User: The target is the protein ApaG, with this sequence: MVTTITDGVRVSVETIYQPEYSNPANDHFMFAYKINIENTSAYAVQLLSRHWLIFDSNGVKREVEGEGVVGQQPVIEPGSSHEYVSGCNLKTDIGTMKGEYQMVRLLDNAQFDVIIPEFHLVAPYRMN

The starting design is a 75-residue minibinder: NNNKKLKLKTMTVEYPSDRPLTATELIKVALQAVLDKLGLGDDADDDLAFEVLQTKKGYDFQIFYFIDPADDEDR

Where do they meet?

Model: All structures and binding effects here are computed predictions, not measurements. The binder's second strand pairs with the target through backbone hydrogen bonds to V85, G87 and N89. Its first helix rests against target Q18, Y21, M30 and A32, while its third strand covers target R50, V64 and V70. Each round makes substitutions in the best design so far and is judged against it.

User: Binder L48, in the second strand, makes backbone hydrogen bonds with target N89. Does L48R improve recognition of the target?

Model: No, predicted recognition worsens. The variant has no reliably modelled binding position. Arginine could make the same backbone bonds, so the cost probably comes from trading a hydrophobic side chain for a long, charged one.

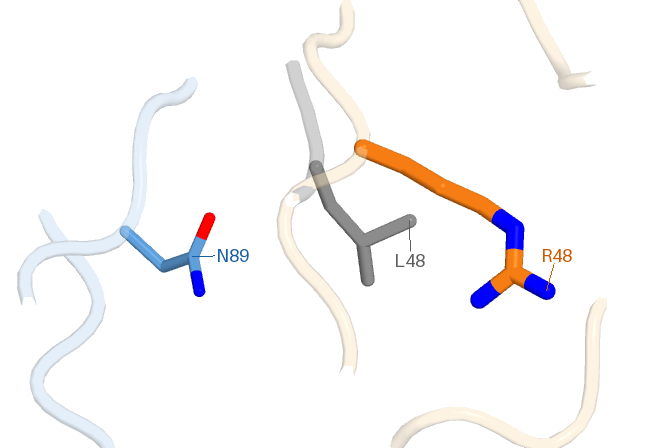
Binder L48R beside target N89, with the old side chain gray, the new one orange and the target blue. Dashes in these pictures mark polar contacts in a single prediction; a bond that most other predictions lack is treated as absent in the text.

User: Say we engineered L48N at that same position opposite target N89. Gain, loss, or no real change in binding?

Model: A predicted loss, and the binder's placement is uncertain. Asparagine is neutral and close to leucine in size, which suggests that polarity is a problem even without charge.

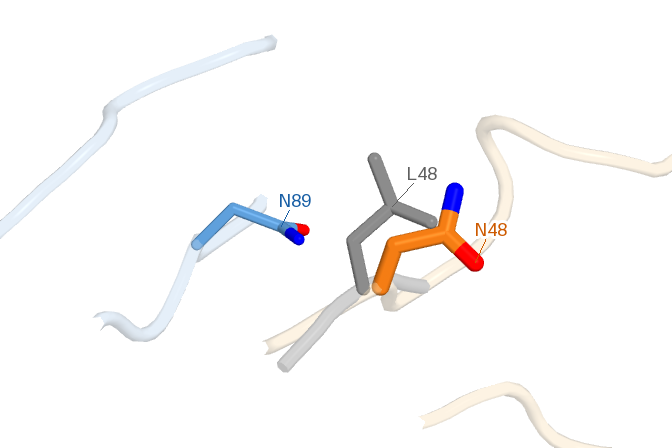
Binder L48N beside target N89.

User: Does L48D, again replacing the leucine paired with target N89, weaken the interaction?

Model: Yes, it is predicted to weaken it, and no dependable complex emerges. Positive, neutral and negative replacements all fare worse, so leucine's hydrophobic character may help hold this strand in place.

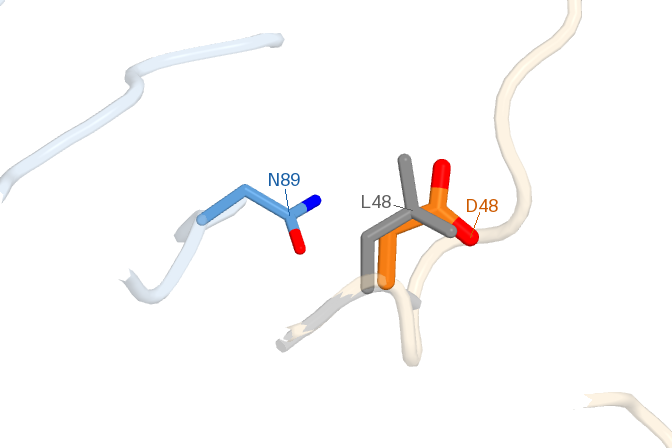
Binder L48D beside target N89.

User: Binder F50 lies against target S86 and G87 and bonds to both through its backbone. I'm curious whether F50L, with L48S opposite target N89, leaves the target bound more firmly.

Model: No, less firmly in the prediction, with no trustworthy contacts to inspect. Serine fits the pattern of polar residues at binder position 48, but its effect cannot be separated from the loss of the aromatic ring.

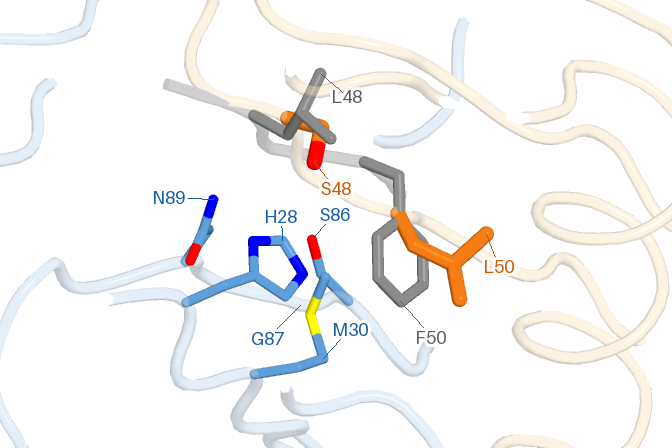
Binder F50L and L48S with target H28, M30, S86, G87 and N89.

User: Binder N3, in a loop, touches target K61, and binder F50 sits on target S86 and G87. Explain what N3D with F50S does to binding.

Model: The pair impairs predicted binding and leaves the docking unresolved. Serine would remove most of phenylalanine's packing surface, a plausible cause, although N3D may contribute.

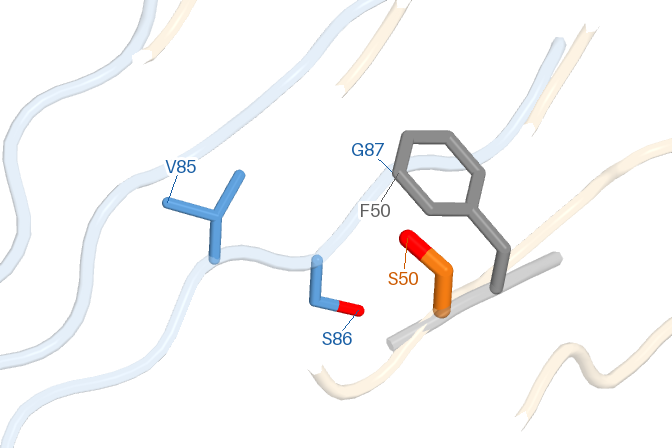
Binder F50S, laid onto the earlier design's pose, with target V85, S86 and G87.

User: Binder L35, in the first helix, touches target Y21. Binder E51, in the second strand, forms a salt bridge with target R50, bonds to the backbone of target V70 and leans on target Y84. Would L35M with E51M hurt the binder's grip?

Model: Yes, it is expected to weaken binding, and the arrangement of the complex becomes doubtful. Methionine cannot form the salt bridge, which may explain this, but neither substitution is isolated. The start remains the best design so far.

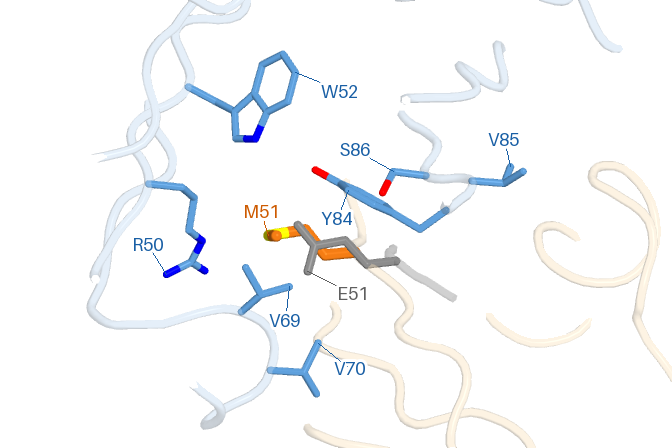
Binder E51M with target residues including R50, W52, V70 and Y84.

User: Does L35V alone, shortening the leucine that touches target Y21, improve recognition?

Model: Yes, predicted recognition improves, and L35V is carried forward. The valine makes no lasting contact with the target, so the contacts do not explain the gain.

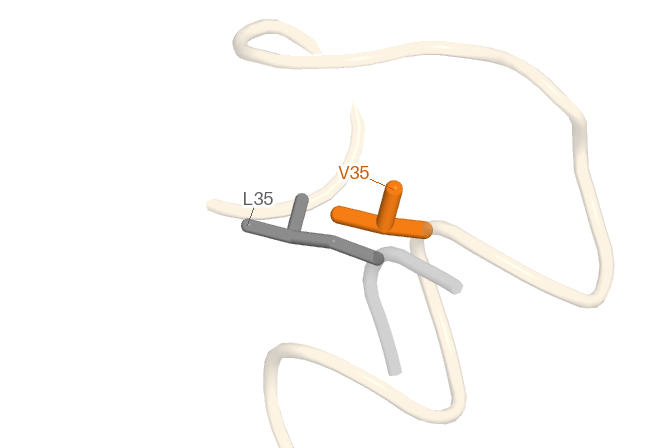
Binder L35V, with the old binder laid onto the new pose and no target residue near enough to draw.

User: In the second strand, binder A49 now grazes target I54, G87 and C88, while binder F50 pairs with target S86 and G87. Say we engineered A49F and F50H together. Gain, loss, or no real change?

Model: A large predicted loss, with no credible docking. A ring in place of alanine may crowd the paired strands, and the more polar histidine may pack less well than phenylalanine. Either or both could be responsible.

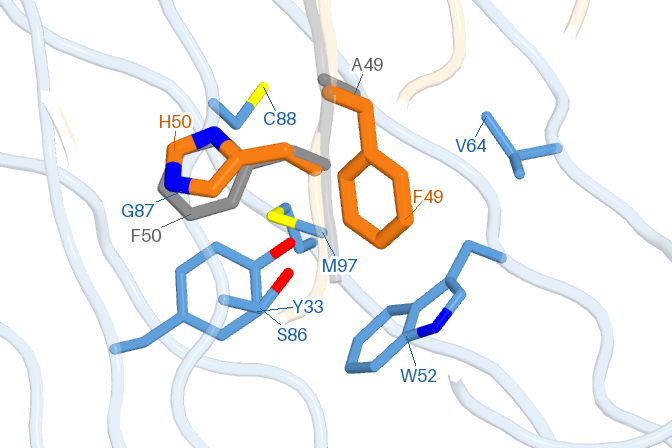
Binder A49F and F50H with target residues including W52, S86, G87 and C88.

User: Binder E51 currently has its salt bridge to target R50, a hydrogen bond to target W52, and contact with target V69 and Y84. Does E51K weaken the interaction?

Model: Yes, the predicted interaction is far weaker, and the binder cannot be placed with confidence. Lysine would remove the salt bridge and bring a positive charge beside target R50. Together with the E51M round, this suggests that the site prefers an acidic partner.

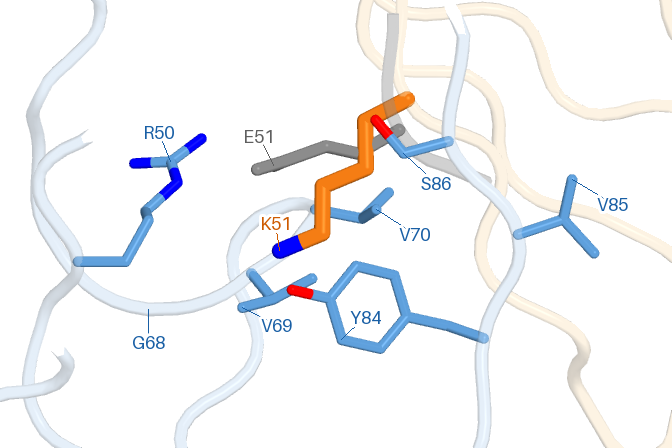
Binder E51K, laid onto the earlier design's pose, with target residues including R50, V69, V70 and Y84.

User: Binder D46, in the loop before the second strand, only brushes target H28 and N89. I'm curious whether D46P holds the target more firmly than the best design so far does.

Model: Yes, far more firmly by prediction, so D46P joins L35V. The proline's backbone hydrogen-bonds to target H28, binder D45 gains hydrogen bonds to target N23 and N26, and binder T24 meets target E20. Proline restricts the backbone and may set the loop in a shape that suits the target.

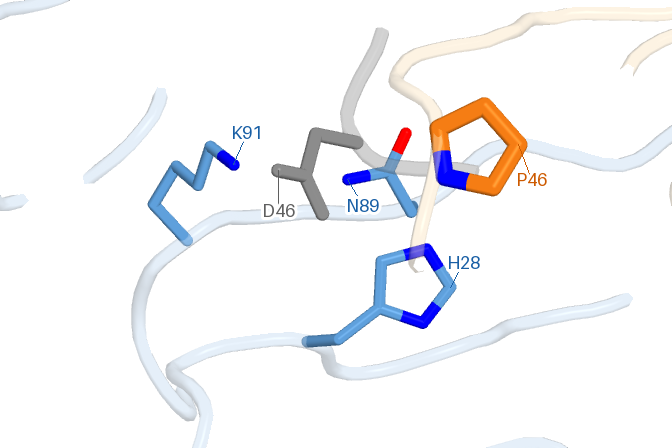
Binder D46P with target H28, N89 and K91.

User: Binder V52, in the second strand, shares a backbone hydrogen bond with target V85. Explain what V52A does to binding.

Model: It enhances predicted binding and is kept. The backbone bond survives, binder L31 regains contact with target M30, and binder E51 bonds to the backbone of target V70 again, though binder L53 loses contact with target Y84. A smaller side chain may let the neighbouring surfaces settle together.

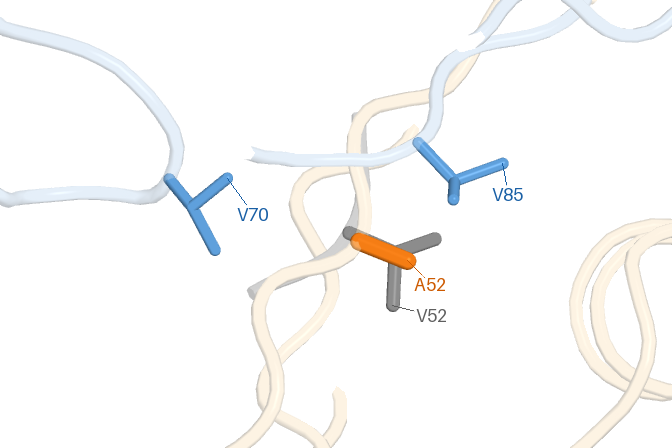
Binder V52A with target V70 and V85.

User: Binder L31, in the first helix, contacts target Y21 and M30, and binder F66, in the third strand, rests on target R62. Would L31R with F66W hurt the binder's grip?

Model: No, it is predicted to improve it, and both are carried forward. Binder R31 keeps target Y21 but not M30, which binder L48 now touches. Binder W66 spans target R62 and V64. Meanwhile, binder I27 leaves target A32, and binder P46 loses its bond to target H28. Tryptophan's broader ring may add useful packing, but neither substitution can be credited alone.

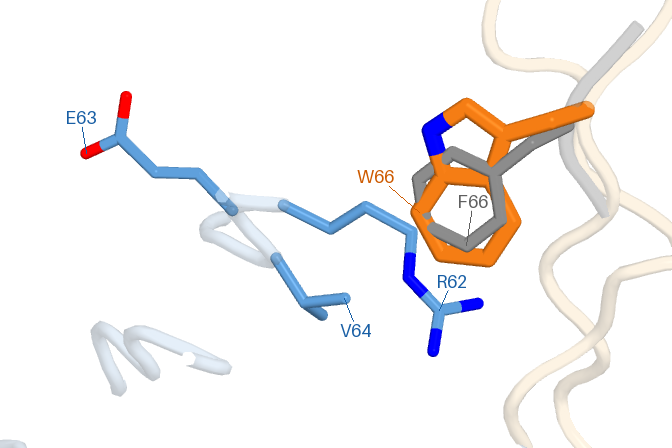
Binder F66W with target R62, E63 and V64.

User: Binder F61, in the third strand, makes only glancing contact with target V70. Does F61E improve recognition?

Model: No, predicted recognition worsens sharply, with no reliable bound arrangement. So faint a contact hardly accounts for that. The phenylalanine may instead support the binder's own fold, a role that a charged glutamate would fill poorly.

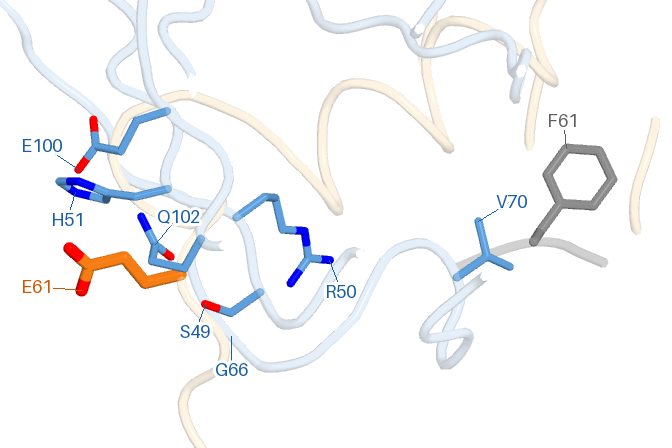
Binder F61E, laid onto the earlier design's pose, with target residues including R50, H51 and V70.

User: Binder I27, in the first helix, nestles against target Q18, Y21 and M30. Say we engineered I27V. Gain, loss, or no real change?

Model: No real change is predicted, so isoleucine stays. Valine reaches the same partners, while binder F50 gains contact with target V85 and binder T24 loses target E20. The extra carbon of isoleucine seems dispensable.

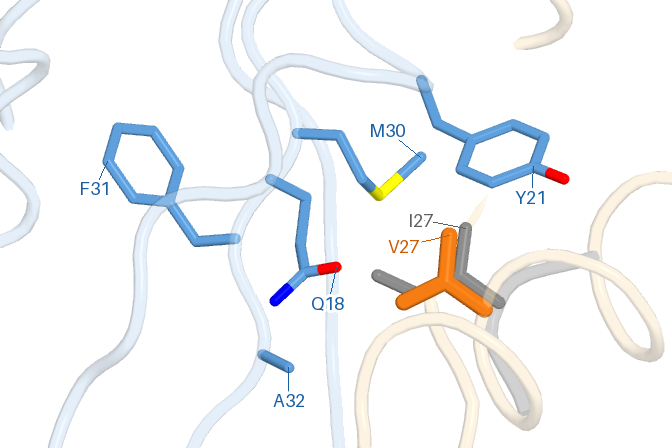
Binder I27V with target Q18, Y21, M30, F31 and A32.

User: Binder A23, also in the first helix, scarcely reaches target Q18 and A32. Does A23F weaken the interaction?

Model: No, the predicted interaction is essentially unaffected, and A23F is not adopted. The ring lies against target I16, A32, K34 and V85. There appears to be room for it, but the added contact brings no clear benefit.

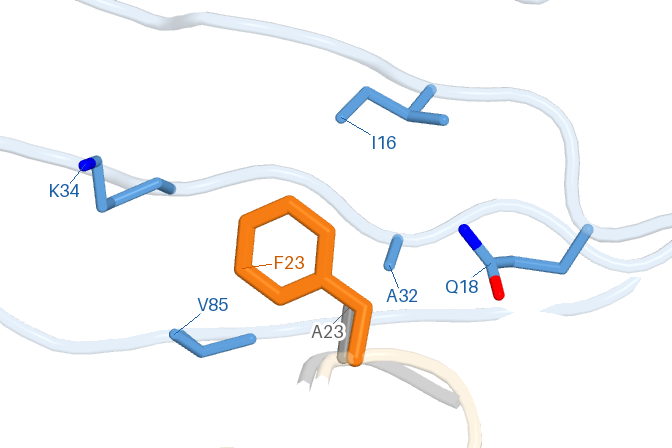
Binder A23F with target I16, Q18, A32, K34 and V85.

User: Binder F64, in the third strand, sits against target V64. I'm curious whether F64A leaves the target bound more firmly.

Model: No, about as firmly in the prediction, so phenylalanine stays. Alanine only skims target V64, and binder E51 loses contact with target V69. This ring apparently contributes little, perhaps because binder W66 also covers target V64.

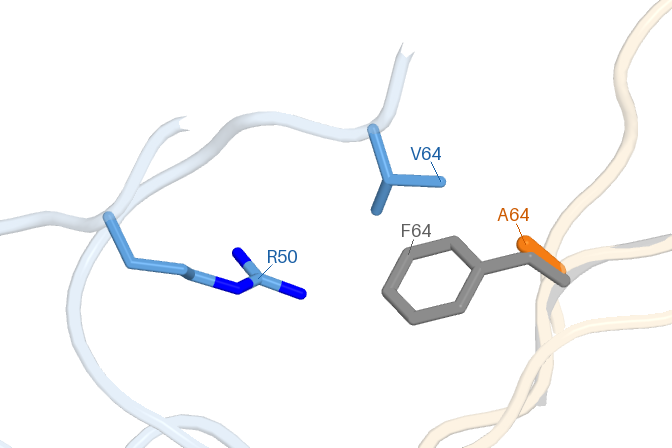
Binder F64A with target R50 and V64.

User: Binder loop residue D45 hydrogen-bonds to target N23 and touches target H28. Binder L53, in the second strand, contacts target V70, Q72 and H82. Explain what D45N with L53M does to binding.

Model: The pair leaves predicted binding about the same and is not kept. Asparagine retains target H28 but loses the bond to target N23, and methionine exchanges target Q72 for V69 while keeping the other partners. Both substitutions may be mild, or their effects may cancel.

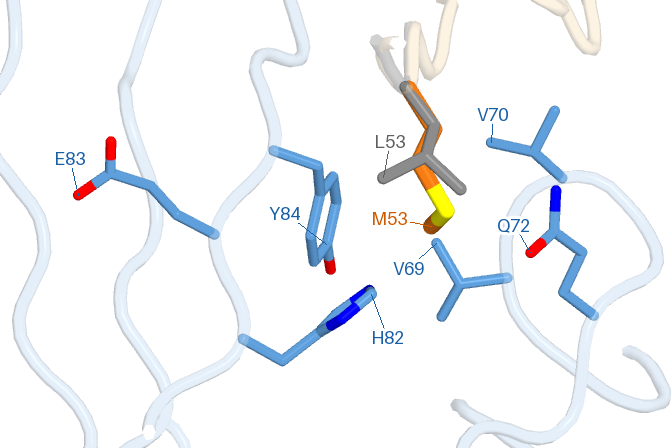
Binder L53M with target residues including V69, V70, Q72 and H82.

User: Which design is best overall?

Model: The one carrying L31R, L35V, D46P, V52A and F66W. Its predicted binding is far better than the start's, and its interface is modelled with confidence. Its sequence is: NNNKKLKLKTMTVEYPSDRPLTATELIKVARQAVVDKLGLGDDADPDLAFEALQTKKGYDFQIFYWIDPADDEDR

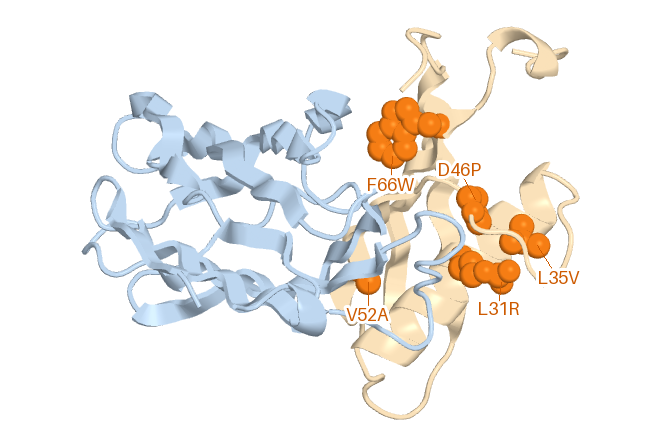
The whole final complex, with the target pale blue, the binder pale orange and the side chains that differ from the start as orange spheres.

User: What does this target want from a binder?

Model: The predictions favor a binder strand that pairs with target V85, G87 and N89. Along it, they favor hydrophobic leucine at 48, glutamate at 51 facing target R50, and a small alanine at 52. Binder A49 and F50 also look worth keeping, though their replacements appear only alongside other substitutions.

Around that strand, they favor proline at binder loop position 46, valine at 35, and arginine at 31 together with tryptophan at 66, a pair that covers target Y21, R62 and V64. Binder positions 23, 27 and 64 tolerate the substitutions tried, as do 45 and 53 when changed together.

They disfavor polar residues at binder position 48, a positive charge at 51, and glutamate in place of binder F61, whose ring seems to matter despite hardly reaching the target.